# Designing a minibinder for a DsbD N-terminal domain protein

Our target is a thiol:disulfide interchange protein DsbD N-terminal domain-containing protein from Roseobacteraceae.

Target sequence: MKYLSILFALLVTSAVSAQTVETRLTILPGYQTAEGTRMAALRLDLPPGWKTYWRAPGDAGIPPLITVEGAPGARIHWPTPRAFDQNGMRSIGYAERLTLPVELPAGTTRLSGTMDIGICHDVCVPVELPFAADLGAPGPPDPAILGALLDQPQPRGTAVCEVASDTDGLRLTATLQTPSTGAPEALVIETADPAIWVSEPQIDRTGDRLVATARLKRGADAFALDRSGLRFTLLGRDRATEIIGCTGT

Starting binder: QRSDDDLAALFQAFFKLAREFGLDIEFTPEFIKYFKEFIRENFDELKGMTDEELIAAIEAAYEEFLREQ

In silico complex, binder last:
Amino acid sequence: MKYLSILFALLVTSAVSAQTVETRLTILPGYQTAEGTRMAALRLDLPPGWKTYWRAPGDAGIPPLITVEGAPGARIHWPTPRAFDQNGMRSIGYAERLTLPVELPAGTTRLSGTMDIGICHDVCVPVELPFAADLGAPGPPDPAILGALLDQPQPRGTAVCEVASDTDGLRLTATLQTPSTGAPEALVIETADPAIWVSEPQIDRTGDRLVATARLKRGADAFALDRSGLRFTLLGRDRATEIIGCTGT
Amino acid sequence: QRSDDDLAALFQAFFKLAREFGLDIEFTPEFIKYFKEFIRENFDELKGMTDEELIAAIEAAYEEFLREQ
């Protein structure tokens, strides 16, 4: 619908009796890395059976918004997510617990901000979780943080891309040379420009070759695709791998 | 952060308003997909809206979604 009919209604309501799904956000103060940065983490605990979403959550997933205040150059390290089937629709995220490492610039003494997320069982509810802590002196390397950092898609393989015009956007065909991660596999394609929507790719694996086809749109705008900024994340039963960038044909 | 830009911010704004004002909207996977597309297709118009206008927009979008089911 191009034209929104805005119905101006006077609502006098006390919508305060919200049932709260119990969530817990804990700051892990962490340790100093060999590079001199501070590796802290946000640990999110959800009730059994509840999930939240990865940075590229799929069409049925709720995009998280995590704001770290006062720390330009903060870097979030996303652990390996799972692919979920929600009523025949794929989403990408985490069940029940997420330890999310946040790497802060050298000399940072405080971690503060807001985590705006969706948490879901059969239906989804919003959760806004402010966080703030003085980090204190660095401790020894925290096993939970180390585990989350090790549990990330590993660089493996190469990609060659063909890009063609399509109605209202582009069609991407990517040929990946990468060993199987174990069937069933889910491929996620991300672009450097978060305003570009990427469809769930169709994939066809033969040995070490995986061919993926996806559609890309940027609203109604014409756009150019930065091939070096593409990220291919392959999630399988046995492991997860990634490829950054692709070459042309 | 990958989804930290305008779509994520708008989706989260709608999502929080729907809860805050007790709107009768179920965020099922099907509606989430529909509504993310709605946001993408109407982004420039939605970006300038007040909270009250956003509430009206998601209510209208949900009614349209249900009618098309």

Every structure here, and every gain, loss or lack of change in binding, is a computed estimate rather than a measurement.

## The first helix and the N-terminus

We begin with S to T at binder position 3, F to L at 11 and R to A at 19. S3 has no regular partner, F11 rests on target I62 and P63, and R19 hydrogen-bonds to the backbone of target Q19 and P126. Predicted binding is reduced, so we keep the starting design. L11 retains only P63 and A19 loses contact. The binder also shifts, loosening its F15 from the target, which may explain the loss.

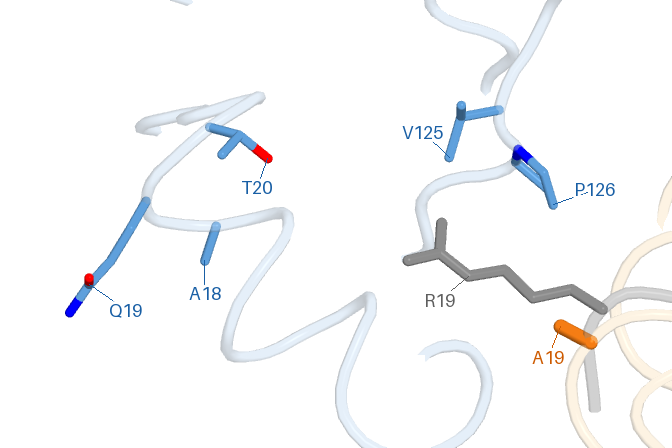
R to A at position 19 near target Q19, V125 and P126, with the old side chain gray, the new one orange and the target blue. In every panel, a dashed line is a polar contact in that particular model; the text follows the consensus of the predictions, so the two can differ.

Next come Q to N at position 12, F to D at 15 and E to L at 45. Q12 hydrogen-bonds to the target backbone at P63 and D116, F15 covers target I62, G118 and C124 through P126, and E45 is unengaged. This mutant is predicted to weaken binding severely, and it cannot be placed reliably on the target. A charge replacing a ring on that nonpolar patch is the likeliest cause.

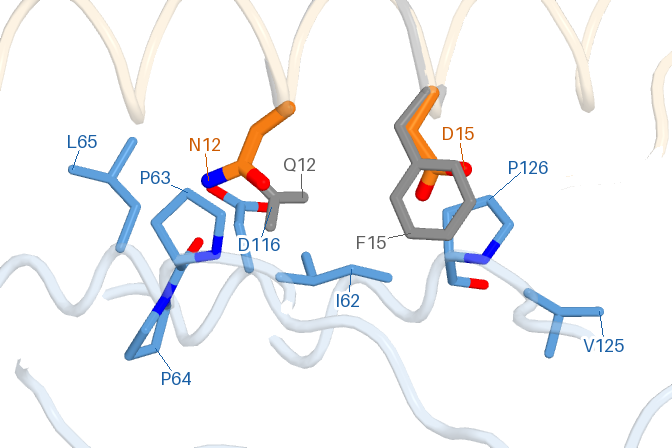
F to D at 15 and Q to N at 12, overlaid on the earlier pose near target I62, D116 and P126.

Now take R to H at position 2, D to R at 5 and Q to M at 12. R2 grazes target P194, D5 has no partner, and Q12 lies along target D116 and I117. Predicted binding is improved, and this becomes the working design. The binder resettles: R5 lies against target L65 and hydrogen-bonds to I66 and T67, while M12 meets D116, I117 and P126. H2 remains peripheral. Arginine's reach and methionine's flexible, nonpolar chain may both help.

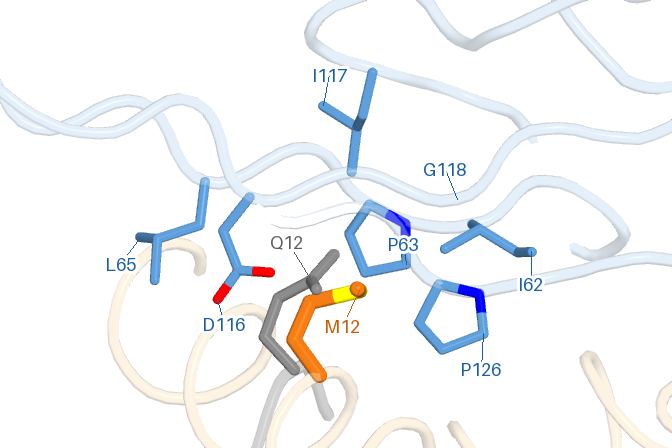
Q to M at position 12 near target D116, I117 and P126.

On that design, we try Q to S at position 1, S to T at 3 and D to L at 4. Q1 hydrogen-bonds to target R218 and D221, while S3 and D4 sit against target P194. The combination is predicted to strengthen binding, and we carry it forward. S1 gives up those bonds and T3 stays on P194. L4 keeps a backbone bond to P194 and adds target I196 and W197, plausibly better company for leucine than for aspartate.

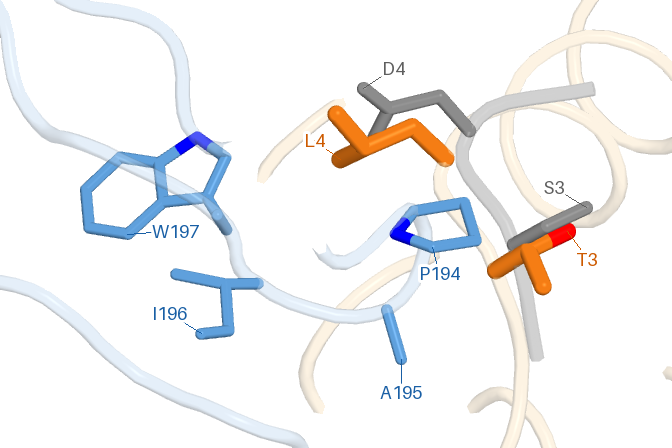
D to L at 4 and S to T at 3 beside target P194, I196 and W197.

## The second helix and the flanking contacts

Consider A to K at position 9, P to A at 29 and E to R at 45. A9 brushes target L65, P29 touches target Q86 and M89, and E45 makes no contact. Predicted binding is essentially unchanged, so the working design stays. K9 leans on L65, A29 keeps M89, and R45 finds no partner, suggesting undemanding positions.

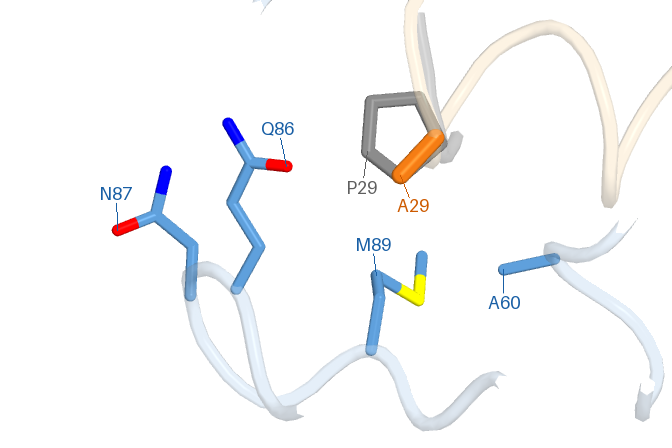
P to A at position 29 near target Q86 and M89.

What about S to N at position 1, F to L at 11 and R to K at 40? S1 hovers by target A195, R218 and D221, F11 sits on target I62, and R40 lies against target W197. Together they are predicted to impair binding. N1 gains a hydrogen bond to D221, L11 only skims I62 and P63, and K40 still meets W197. Lysine may cover that ring less well than arginine's flat tip, though the contacts leave the cause open.

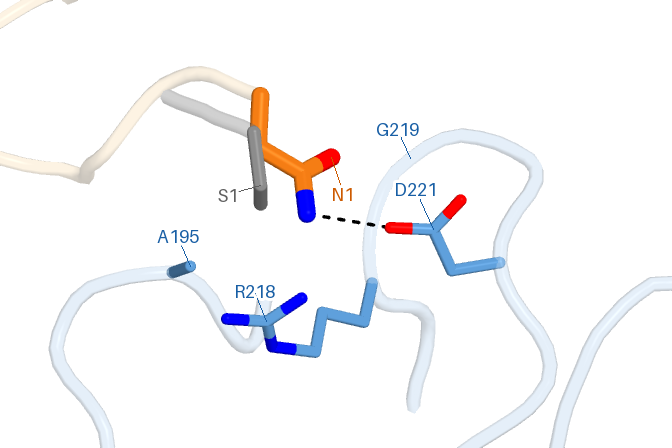
S to N at position 1 near target R218 and D221.

The next mutant has I to V at position 25, P to A at 29 and I to V at 32. I25 has no partner, P29 meets target Q86 and M89, and I32 rests on target A60 and I62. Predicted binding holds about level, and we keep the working design. V25 stays unengaged, A29 keeps Q86, and V32 keeps both neighbours, so a smaller branched side chain apparently suffices there.

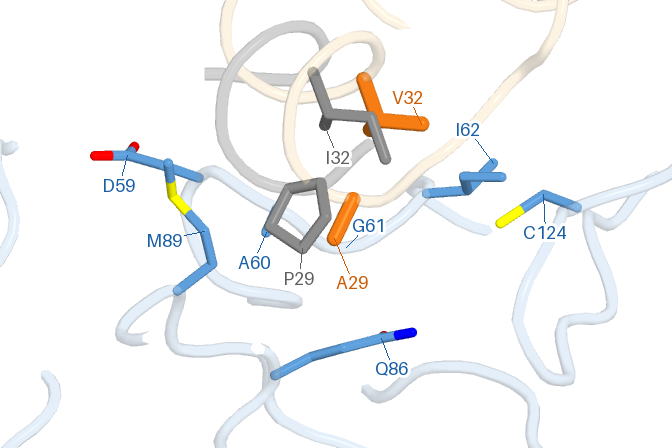
I to V at 32 and P to A at 29 near target A60, I62, Q86 and M89.

## Around target L65 and P194

Here we make R to Q at position 5, A to Q at 8 and R to K at 40. R5 engages target L65 and T67, A8 nestles against target P63 and L65, and R40 meets target W197. Predicted binding is sharply reduced. Q5 loses both partners, Q8 keeps only P63, and the binder's K40 and L4 slip from W197. Glutamine may be too short at 5 and too bulky at 8.

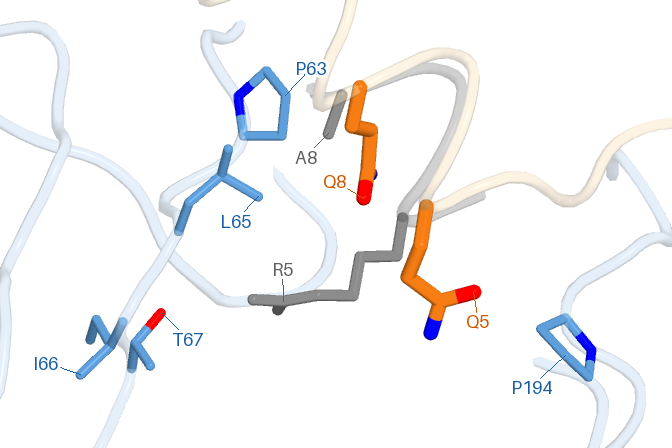
A to Q at 8 and R to Q at 5 near target P63, L65 and T67.

Now L to A at position 4, A to D at 9 and E to A at 30. L4 contacts target P194, I196 and W197, A9 brushes target L65, and E30 touches target M89. Predicted binding is about the same, and nothing is adopted. D9 and A30 keep similar contacts. A4 loses I196 and W197 but preserves the backbone bond to P194, so leucine's bulk seems dispensable.

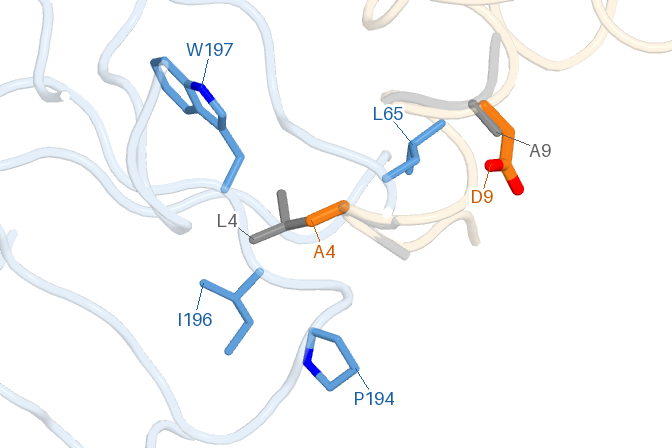
L to A at 4 and A to D at 9 near target L65, P194 and W197.

We then combine F to L at position 11, R to A at 19 and P to A at 29. F11 touches target I62, R19 now rests on target V125 and P126, and P29 meets target Q86 and M89. Predicted binding is effectively unchanged, leaving the working design in place. L11 makes light contact, A19 keeps P126, and A29 keeps both partners. The edits at 11 and 19 appeared in our first mutant, so their cost seems to depend on context.

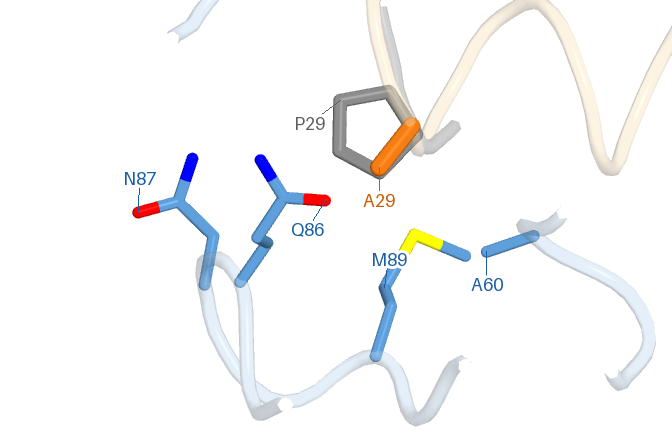
P to A at position 29 beside target Q86, N87 and M89.

Take H to K at position 2, A to M at 8 and F to W at 27. H2 grazes target A195 and G219, A8 fits against target P63 and L65, and F27 skims target C124. These edits are predicted to impair binding greatly. K2 loses contact, W27 engages C124, and M8 keeps its neighbours, but binder L4 loses W197 and its backbone bond to P194. Bulk at 8 may be levering the helix away.

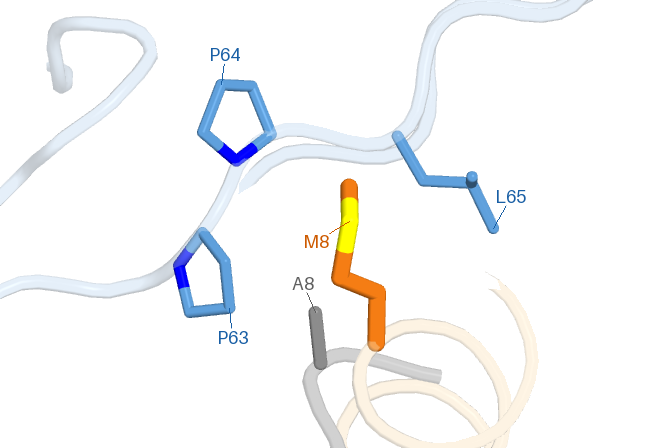
A to M at position 8 against target P63 and L65.

Next are T to F at position 3, M to S at 12 and E to L at 30. T3 touches target P194, M12 now lies on target L65 and I117, and E30 meets target M89. Predicted binding drops steeply. F3 adds target A195 and L30 keeps M89, but S12 merely grazes target D116, and binder L4 again loses its backbone bond. Serine probably leaves methionine's space unfilled, though F3 could also disturb the N-terminus.

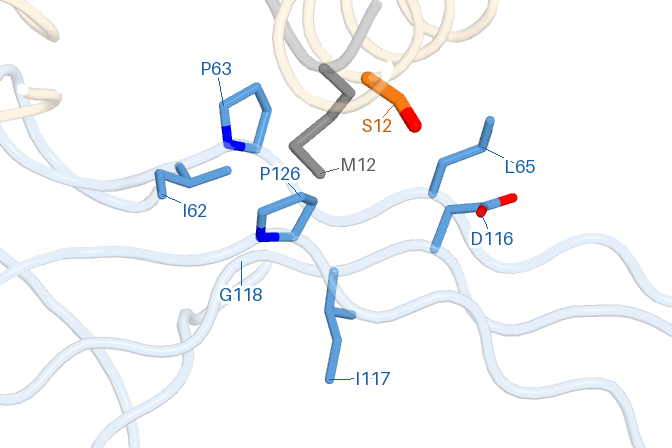
M to S at position 12 near target L65, D116 and I117.

## Charged residues along both helices

We turn to K to F at position 16, E to Y at 30 and K to R at 36. K16 forms salt bridges with target D116 and E128, E30 touches target M89, and K36 hydrogen-bonds to the target backbone at G58, D59 and G61. This mutant is predicted to weaken binding. Y30 adds a bond to target N87, and R36 preserves lysine's bonds. F16 spreads over the acidic residues but cannot pair with their charges, a likely cost.

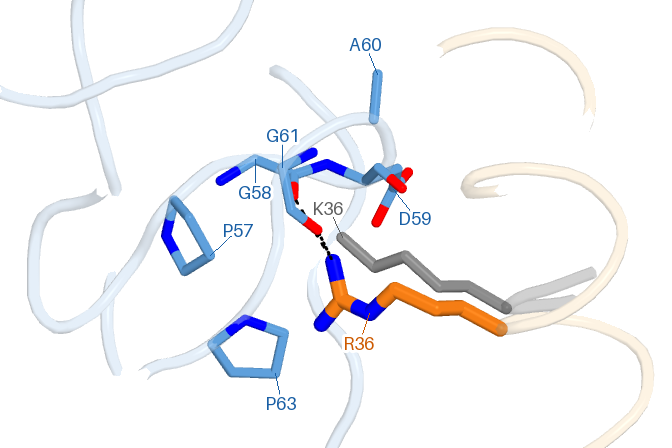
K to R at position 36 beside target G58, D59 and G61.

Another mutant joins A to K at position 9, K to R at 36 and I to L at 58. A9 brushes target L65, K36 bonds to that same target loop, and binder I58, in the third helix, has no target partner. Predicted binding is roughly unchanged, and the working design stands. K9 reaches L65, L58 stays unengaged, and R36 keeps the backbone bonds. This points away from R36 as the cause of the previous loss.

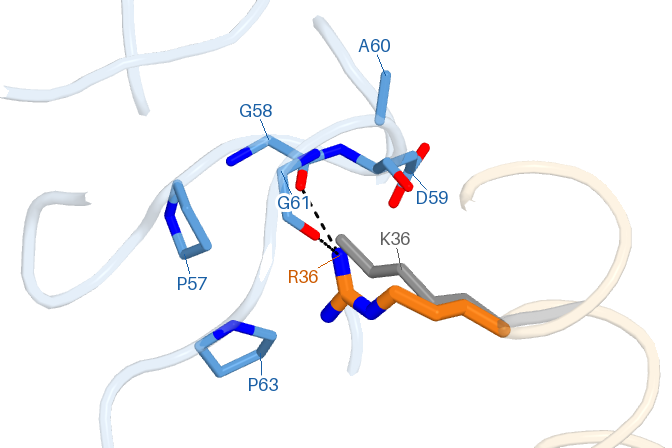
K to R at position 36 near target G58, G61 and P63.

Now consider S to W at position 1, R to V at 5 and M to V at 12. S1 lightly contacts target A195, R218 and D221, R5 holds target L65 and T67, and M12 covers target L65 and I117. Predicted binding is greatly reduced. W1 and V5 find no partners, and V12 only skims target P63 and D116. Valine probably lacks the reach for either site, and it is also a poor helix former.

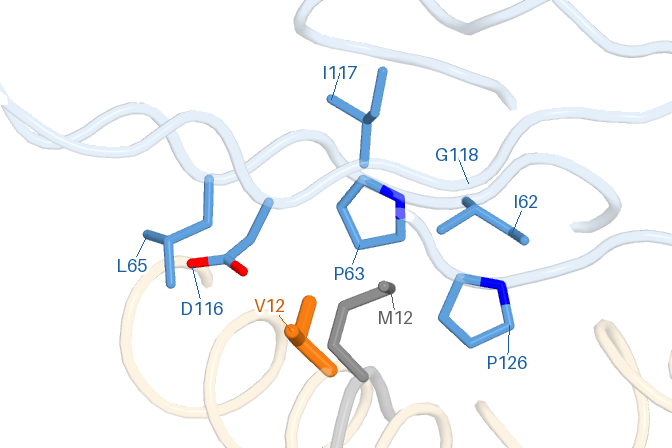
M to V at position 12 near target P63, L65 and I117.

## The whole interface

The best design overall comes from our fourth mutant and carries S1, H2, T3, L4, R5 and M12 as its edits.

Final binder: SHTLRDLAALFMAFFKLAREFGLDIEFTPEFIKYFKEFIRENFDELKGMTDEELIAAIEAAYEEFLREQ

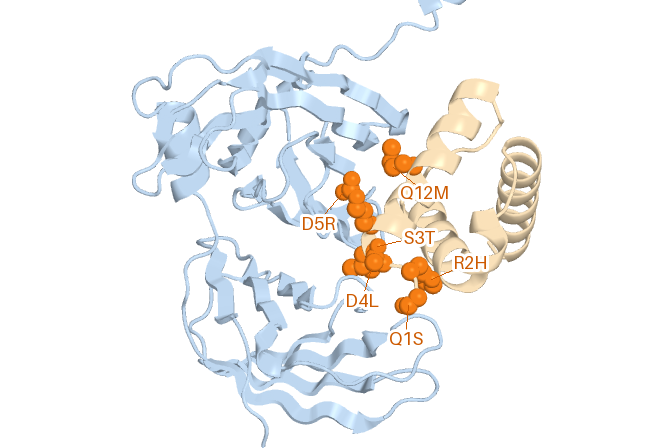
The final complex, with the target pale blue, the binder pale orange and the changed side chains as orange spheres.

So what does this target want? Edits always came in groups, so each preference is an inference. Along the binder's first helix, the predictions favor a long hydrogen-bond donor at 5 for target L65 and T67, a small residue at 8 against P63, and a long nonpolar chain at 12 for L65 and I117. They also favor an aromatic ring at 15 over target I62 and C124 through P126, and a positive charge at 16 for D116 and E128. Binder position 4 seems to need its backbone bond to target P194 more than a large side chain.

On the second helix, the predictions favor a branched nonpolar residue at 32, lysine or arginine at 36 for the target's loop backbone, and, more tentatively, arginine at 40 against target W197. Binder positions 9, 29 and 30 look tolerant. The changes to avoid, by these predictions, are shortening 5 or 12, enlarging 8, putting an acid at 15 and removing the charge at 16.